# Editing a nanobody against a DNA-packaging protein

The target is a DNA-packaging protein, or possibly one domain of it: MITAEQLRKKMRISHAHMDDDITDNMDVARLDMGRVGIDPDRDDALTDKAVELYCKAQFDYLGKGEQFLQHYERLRDAMSMAGEYKCAGK

Starting nanobody, numbered sequentially along the chain: QVQLVESGGGLVQAGGSLRLSCAASGSIFSKNAMGWYRQAPGKQRELVAAITSGGTIVYADSVKGRFTLSRDNAKNTVYLQMNSLKPEDTAVYYCNVKSKRSYWGQGTQVTVSS

Computed backbone of the complex, before any changes:
């Protein structure tokens, strides 16, 4: 599971002042994945990448926030269609 | 060990209202996203509503405008106010807390009769 510290470094933020905002956006990304039927307990490289893309979108990383959001949405939707990512029912 | 205490389910007529409650331990409550999933027989469990520790709320499209999630920090409790209930809302509703892993309540039955 990607951490706020790792993501802060990927966005080239040199201080921890934004870590609460980063954490909140990471949580929103995972909830948004849940909204489209992705298992909330699925935690792998693709779910970590989706979280990274969402946060880069929200922080307008490199001025390319819209492009990152489009990439997030495409990855999220692809995962939602894959059986191994679907929410496991009882 | 994490404990989630759910209450508020029951039988209600279409158009009616219910309020679900979920209380969690303080450290889990204050540090983590909390919310509700639901599962009807034969269907995949789905997100209903969740709130982050920072207060951002995500709703399923099917409940937006009818359901309201709120948080009471003094009671370490989240509430799901369900208004304008429809037979399609009939399901077992599960409280969820997501930290490094998910914790789930026992579930409470909500039944909406026509």
């Amino acid at each position: 599971m990607i951490t706020a510290e790792q993501l802060r470094k990927k966005m080239r933020i040199s201080h921890a002042h934004m870590d609460d905002d980063i954490t909140d956006n990471m949580d929103v990304a995972r909830l948004d994945m849940g909204r489209v039927g992705i298992d909330p307990d699925r935690d792998d490289a693709l779910t970590d990448k989706a979280v990274e893309l969402y946060c880069k979108a929200q922080f307008d990383y490199l001025g390319k926030g819209e492009q990152f959001l489009q990439h997030y949405e495409r990855l999220r939707d692809a995962m939602s269609m894959a059986g191994e990512y679907k929410c496991a029912g009882k | 060990q994490v404990q989630l205490v759910e209450s508020g389910g029951g039988l209600v007529q279409a158009g009616g209202s219910l309020r679900l409650s979920c209380a969690a331990s303080g450290s889990i409550f204050s540090k983590n996203a909390m919310g509700w999933y639901r599962q009807a027989p034969g269907k995949q469990r789905e997100l209903v509503a969740a709130i982050t520790s920072g207060g951002t709320i995500v709703y399923a499209d099917s409940v937006k405008g009818r359901f309201t999630l709120s948080r009471d920090n003094a009671k370490n409790t989240v509430y799901l106010q369900m208004n304008s209930l429809k037979p399609e809302d009939t399901a077992v509703y599960y409280c969820n807390v997501k930290s490094k892993r998910s914790y789930w309540g026992q579930g409470t039955q909500v039944t909406v009769s026509s």

All structures and effects described here are predictions from a structural model, unverified by experiment.

## CDR2 and CDR3 against the acidic surface

Does p.Gly54Phe with p.Lys98Arg enhance predicted affinity? In CDR2, the Gly54 backbone hydrogen-bonds to target Asp24; in CDR3, Lys98 hydrogen-bonds to the backbone of target Pro40.

Result: Yes, it is enhanced, and this becomes the working design. Phe54 covers target Asp20, Thr23 and Asp24. Arg98 keeps the hydrogen bond and rests on Pro40, though near the target's like-charged Arg30. Extra buried surface probably helps, but neither edit is isolated.

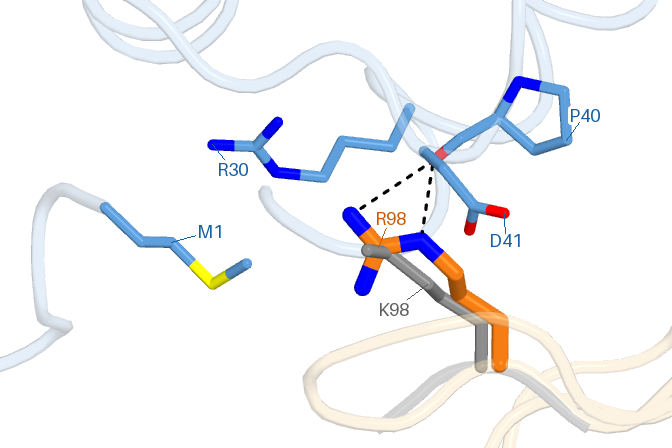
Close-up of p.Lys98Arg by target Arg30, Pro40 and Asp41, with the old side chain gray, the new one orange and target residues blue. In every panel, a dashed line is a polar contact in that particular model; only those that persist from model to model count as bonds in the text.

Can p.Phe54Tyr and p.Arg98Phe be ordered without losing predicted binding? They replace the residues lying on target Asp20, Thr23 and Asp24, and on Pro40.

Result: Yes, binding should hold steady; the working design stays. Tyr54 adds a hydrogen bond to target Asp20, while Phe98 trades Pro40 for target Met1. The two changes may offset each other.

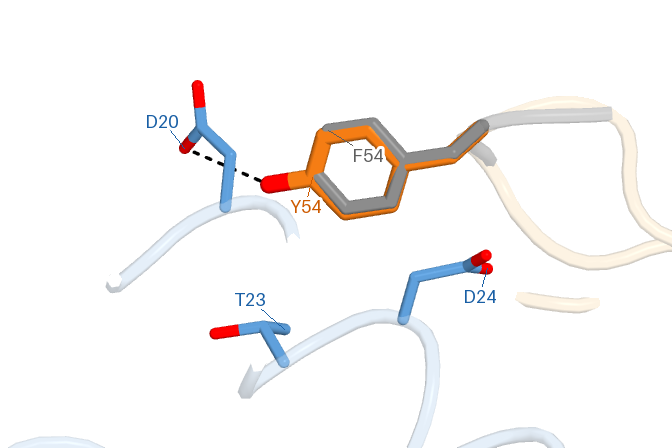
Close-up of p.Phe54Tyr by target Asp20, Thr23 and Asp24.

How do p.Arg98Glu and p.Arg101His change binding? Arg98 contacts target Pro40, and CDR3's Arg101 grazes target Asp41.

Result: They sharply erode predicted binding, leaving no reliable pose. Removing two positive charges and adding a negative one near Asp41 is a plausible cause.

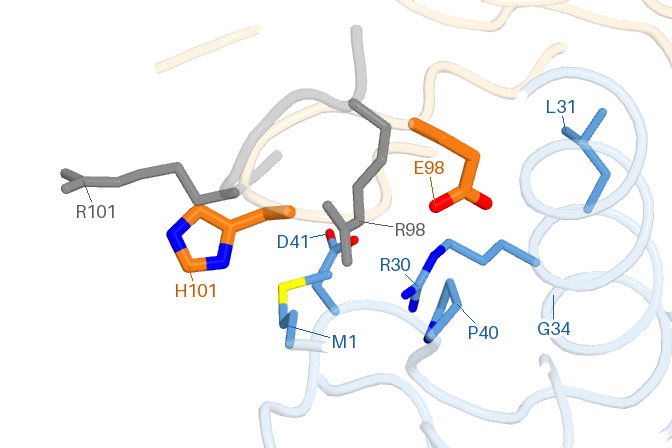
Close-up of p.Arg98Glu and p.Arg101His by target Arg30, Pro40 and Asp41.

Do p.Arg98Ser, p.Ser99Arg and p.Ser102Lys make a weaker or stronger partner? Within CDR3, Arg98 meets target Pro40, Ser99 has no steady contact, and Ser102 hydrogen-bonds to target Asp41.

Result: Much weaker, the model suggests, with no dependable placement. The loop gains positive charge overall, so charge alone seems insufficient; a serine at 98 may be too short to reach the target.

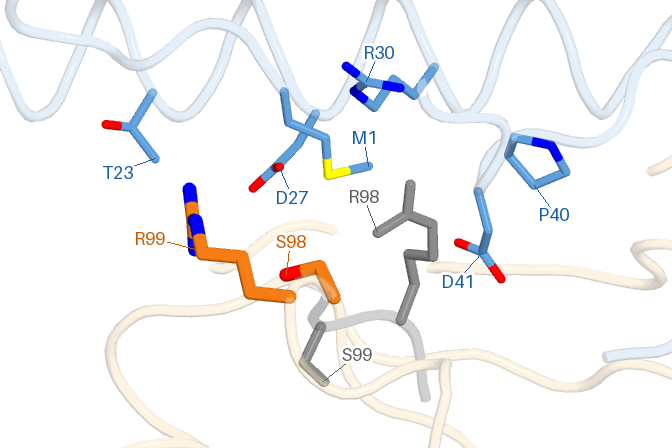
Close-up of p.Arg98Ser and p.Ser99Arg by target Asp27, Arg30, Pro40 and Asp41.

## CDR2 along the target helix

Is binding lost with p.Thr52Ser, p.Phe54Tyr and p.Val58Thr? In CDR2, Thr52 hydrogen-bonds to target Asp24 and touches Asp27, Phe54 covers Asp20, Thr23 and Asp24, and Val58 rests on Leu31 and Arg35.

Result: Yes, predicted binding declines steeply and the pose is uncertain. Tyr54 was tolerated earlier, so suspicion falls on the edits at 52 and 58, each of which removes a methyl group useful for packing.

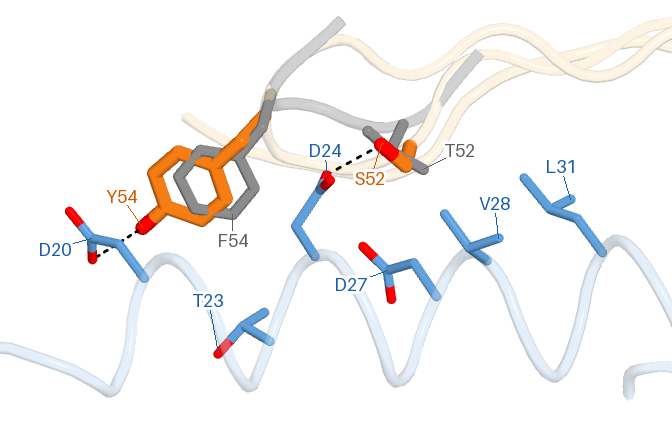
Close-up of p.Phe54Tyr and p.Thr52Ser by target Asp20, Asp24, Asp27 and Val28.

Do p.Thr52Phe, p.Tyr59Asn and p.Ser102Asn tighten binding? Thr52 and Ser102 hydrogen-bond to target Asp24 and Asp41 respectively, while CDR2's Tyr59 brushes target Arg35.

Result: No; computed binding is far weaker, without a trustworthy pose. A ring at 52 cannot replace the hydroxyl's hydrogen bond and may crowd the helix, though the other edits could contribute.

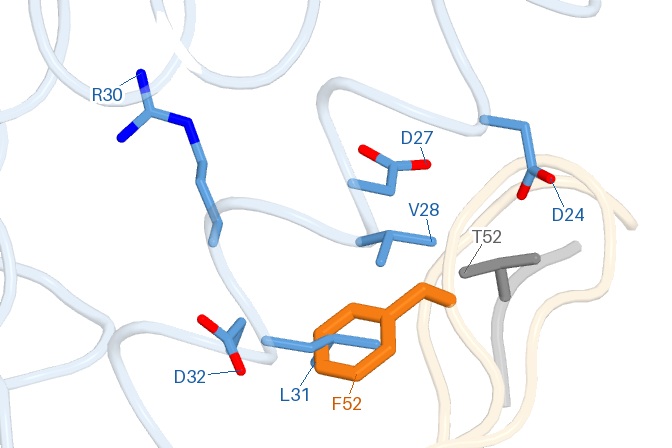
Close-up of p.Thr52Phe, overlaid on the earlier pose, by target Asp24, Asp27 and Val28.

Does p.Thr56Trp with p.Arg101Tyr enhance affinity? CDR2's Thr56 hydrogen-bonds to target Asp24 and touches Val28; Arg101 only skims target Asp41.

Result: No, predicted affinity is greatly diminished, and no clear pose emerges. Tryptophan may be too bulky here, or the lost charge at 101 may matter.

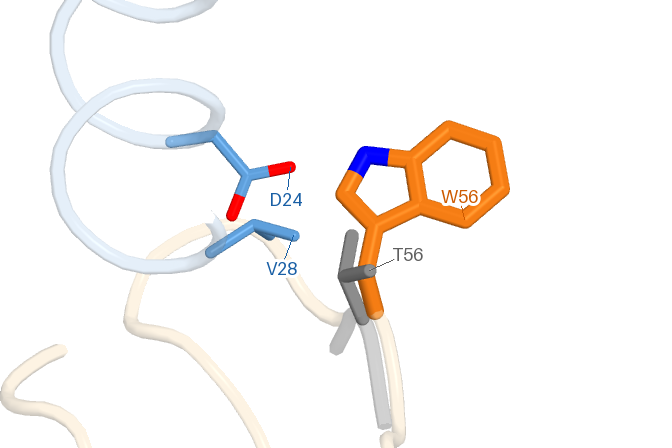
Close-up of p.Thr56Trp, overlaid on the earlier pose, by target Asp24 and Val28.

Can p.Thr56Leu, p.Tyr59Gln and p.Ser99Met be ordered without losing binding? Thr56 meets target Asp24 and Val28, Tyr59 grazes Arg35, and Ser99 has no regular partner.

Result: No, binding is expected to drop. Leu56 touches both target residues but cannot hydrogen-bond, while Gln59 and Met99 make only glancing contact. A greasy side chain against Asp24 may be costly, although neighboring contacts also rearrange.

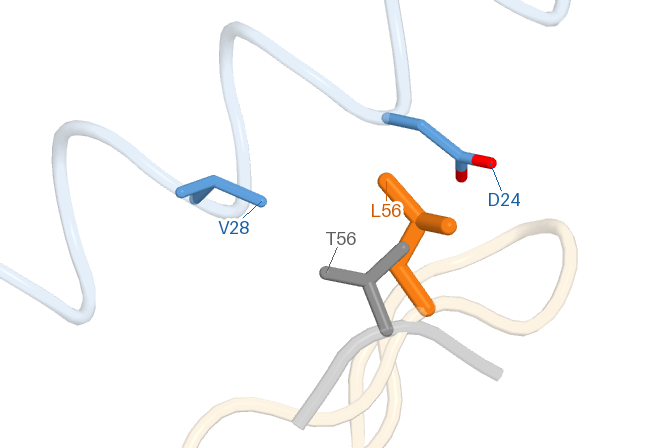
Close-up of p.Thr56Leu by target Asp24 and Val28.

## Around target Asp27 and Leu31

How do p.Val58Lys and p.Arg98Trp change binding? Val58 lies on target Leu31 and Arg35, and Arg98 on Pro40.

Result: They erode predicted binding severely, and the model finds no convincing pose. Lysine probably suits neither hydrophobic Leu31 nor positive Arg35; the tryptophan's share is unknown.

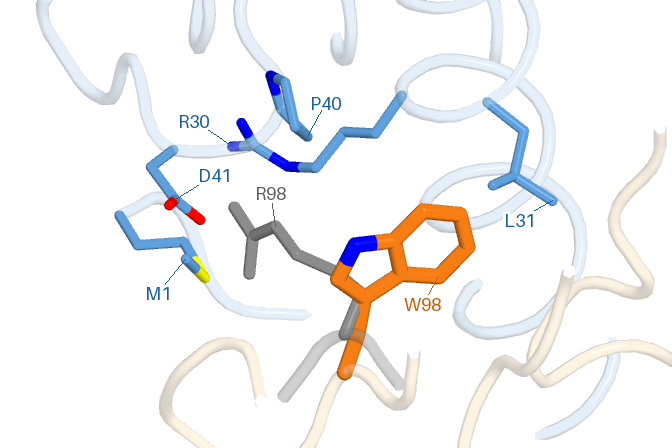
Close-up of p.Arg98Trp, overlaid on the earlier pose, by target Arg30, Leu31 and Pro40.

Do p.Ser53Arg and p.Ser99Pro make a weaker or stronger partner? Neither serine, one in CDR2 and one in CDR3, steadily touches the target.

Result: Stronger, by prediction, and both edits enter the working design. Arg53 forms a salt bridge with target Asp27, and Arg98 gains one with Asp41. Pro99 makes no steady contact but may stiffen CDR3 helpfully.

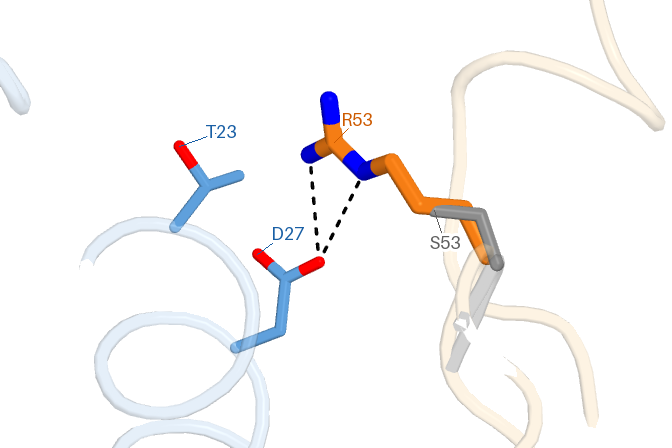
Close-up of p.Ser53Arg by target Thr23 and Asp27.

Is binding lost with p.Val58Ile and p.Ser102Gly? Val58 now touches only target Leu31, and Ser102 hydrogen-bonds to Asp41.

Result: No, it is preserved in the model; the working design stays. Ile58 also reaches target Arg35, Gly102 lets go of Asp41, and Arg53 switches from Asp27 to Asp20. The hydrogen bonds at 102 appear dispensable, at least alongside Ile58.

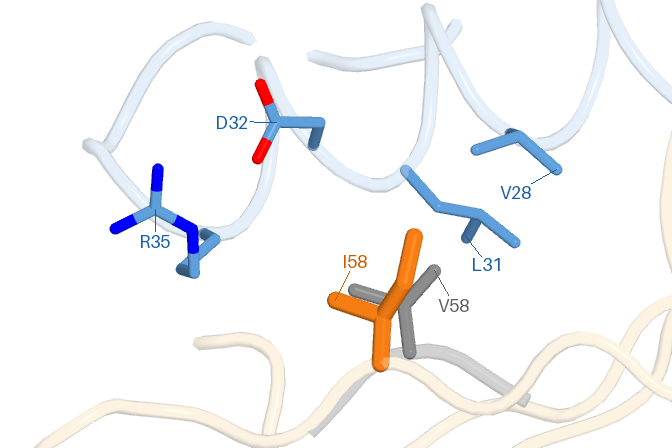
Close-up of p.Val58Ile by target Val28, Leu31, Asp32 and Arg35.

Do p.Ala50Trp, p.Thr52His and p.Val58Trp tighten binding? In CDR2, Ala50 and Val58 both touch target Leu31, while Thr52 meets Asp24 and Asp27.

Result: No; predicted binding is far weaker and the placement unresolved. Three rings probably overfill a space where small side chains sit close to the helix.

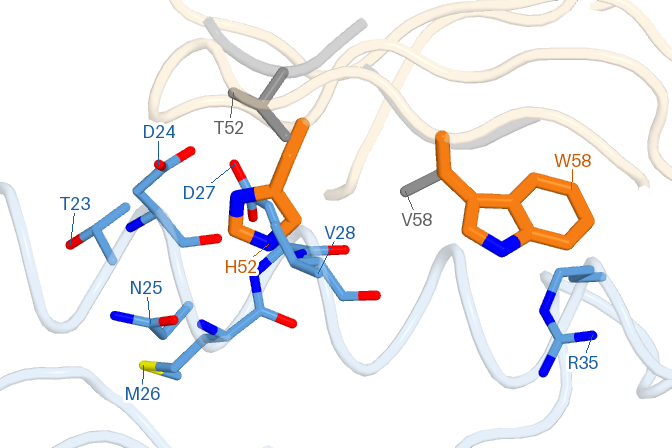
Close-up of p.Thr52His and p.Val58Trp, overlaid on the earlier pose, by target Asp24, Asp27, Val28 and Arg35.

## The CDR2 tip and its neighbors

Do p.Phe54Lys, p.Thr56Asn and p.Val58Ile enhance affinity? Phe54 covers target Asp20, Thr23 and Asp24, Thr56 meets Asp24 and Val28, and Val58 touches Leu31.

Result: No, predicted affinity is comparable, so nothing is carried forward. Lys54 forms salt bridges with target Asp20 and Asp21, Asn56 keeps threonine's contacts, and Ile58 adds Arg35. Charge pairing may roughly compensate for the lost ring.

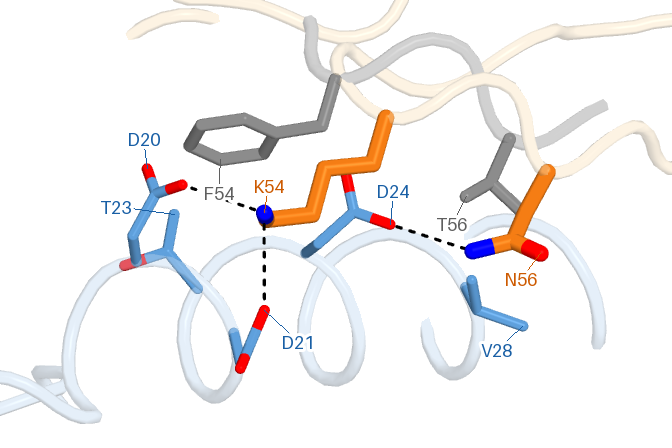
Close-up of p.Phe54Lys and p.Thr56Asn by target Asp20, Asp21, Asp24 and Val28.

Can p.Arg53Thr, p.Phe54Leu and p.Arg98Lys be ordered without losing binding? Arg53 pairs with target Asp27, Phe54 covers Asp20, Thr23 and Asp24, and Arg98 contacts Pro40 and Asp41.

Result: Yes, binding is expected to hold steady; the working design stays. Leu54 still covers target Asp20 and Asp24, and Lys98 still holds Pro40. Both salt bridges vanish, suggesting that neither is essential and that Pro99 may have contributed to the earlier gain.

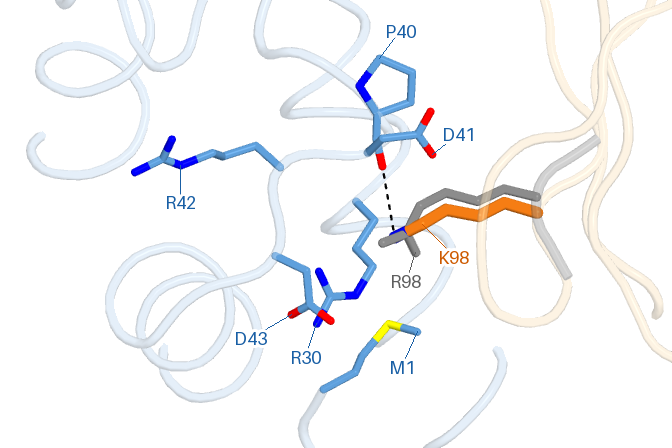
Close-up of p.Arg98Lys by target Arg30, Pro40 and Asp41.

## Across the three loops

How do p.Ala33Gly, p.Val58Ile and p.Ser102Glu change binding? CDR1's Ala33 grazes target Leu31, Val58 rests on it, and Ser102 hydrogen-bonds to Asp41.

Result: They boost predicted binding, and all three join the working design. The pose shifts: Ile58 spans target Val28, Leu31 and Asp32, and Arg53 moves to Asp20. Gly33 and Glu102 make no steady contact. Ile58 appeared twice before without a gain, so the benefit may depend on this reseating.

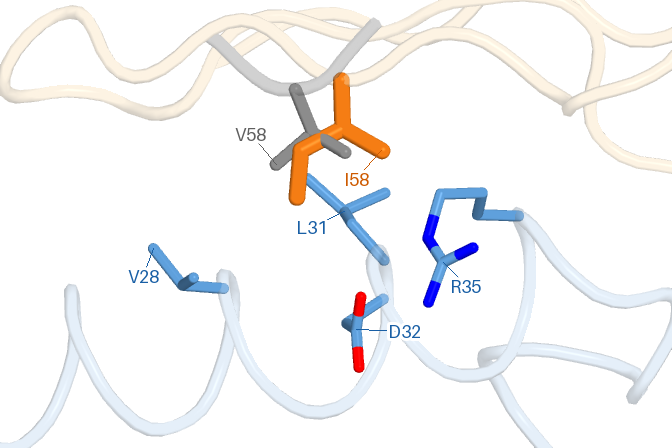
Close-up of p.Val58Ile by target Val28, Leu31, Asp32 and Arg35.

Do p.Phe54Arg, p.Tyr59Asn and p.Arg101Asn make a weaker or stronger partner? Phe54 now covers target Asp20, Asp21 and Asp24, Tyr59 brushes Arg35, and Arg101 forms a salt bridge with Asp41.

Result: Weaker, the model indicates. Arg54 pairs with target Asp21 but leaves Asp20, Asn59 still skims Arg35, and Asn101 loses Asp41. Since lysine was tolerated at 54, the lost bridge at 101 is a plausible cause.

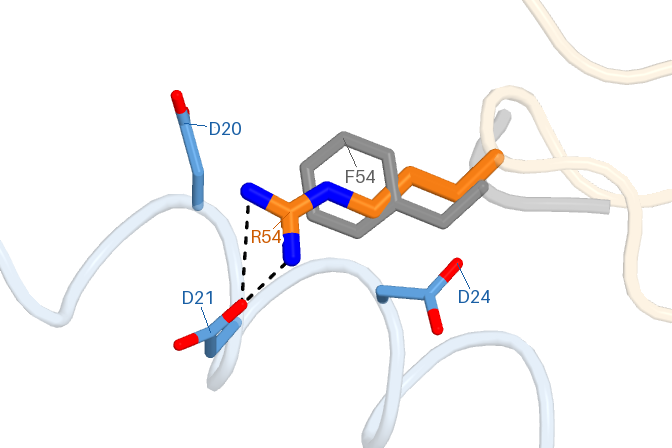
Close-up of p.Phe54Arg by target Asp20, Asp21 and Asp24.

Is binding lost with p.Ile58Arg and p.Arg101His? Ile58 lies across target Val28, Leu31 and Asp32, and Arg101 pairs with Asp41.

Result: Yes, predicted binding falls sharply, with no credible pose. Placing charge on a hydrophobic patch and removing Asp41's partner could each contribute.

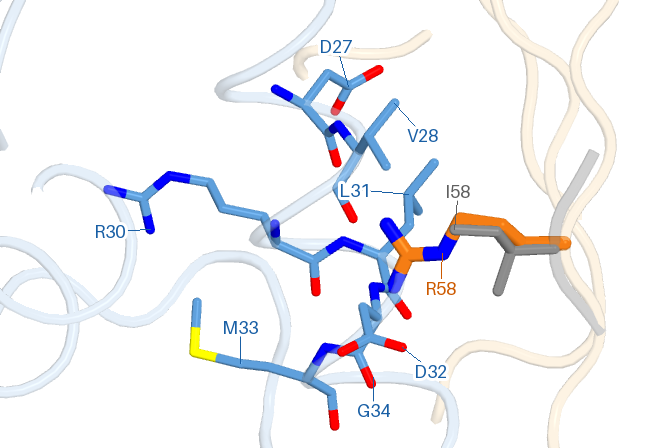
Close-up of p.Ile58Arg, overlaid on the earlier pose, by target Val28, Leu31 and Asp32.

## What this target wants from a binder

The best design overall carries p.Ala33Gly, p.Ser53Arg, p.Gly54Phe, p.Val58Ile, p.Lys98Arg, p.Ser99Pro and p.Ser102Glu. It has a confidently modelled interface and is predicted to bind far better than the starting nanobody.

Its sequence: QVQLVESGGGLVQAGGSLRLSCAASGSIFSKNGMGWYRQAPGKQRELVAAITRFGTIIYADSVKGRFTLSRDNAKNTVYLQMNSLKPEDTAVYYCNVRPKREYWGQGTQVTVSS

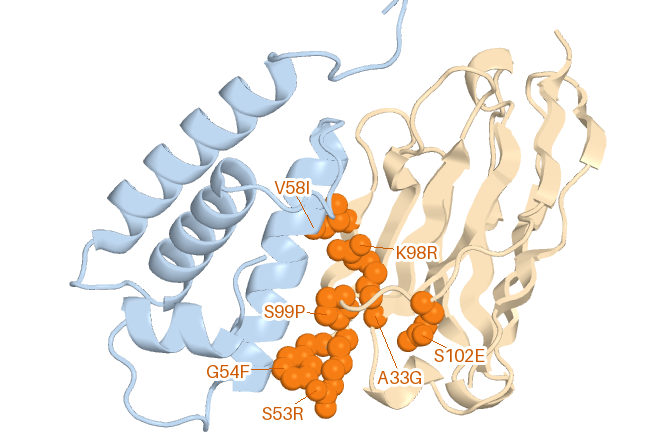
The final complex, with the target pale blue, the binder pale orange and side chains that differ from the start as orange spheres.

The predictions favor compact hydrophobic packing on target Val28 and Leu31, supplied by binder Ala50 and Ile58, with framework Leu47 alongside. They favor threonine at binder 52, hydrogen-bonded to target Asp24, and a small polar residue at 56. Binder 54 is more permissive: phenylalanine covers the acidic stretch, but tyrosine, leucine and lysine also appear in comparable designs.

Around this core, the predictions favor complementary charges. Binder Arg53 pairs with target Asp20, Arg98 with Asp27 and Asp41, Arg101 with Asp41, and framework Asp61 with Arg35. Pro99, which ends up against target Asp27, may help shape CDR3.

The changes to avoid are rings at binder 50, 52, 56 or 58, polar or charged residues at 58, serine or glutamate at 98, and replacement of Arg101. Every design carrying one of these is predicted to bind less well, though each edit came with others, so individual blame remains an inference.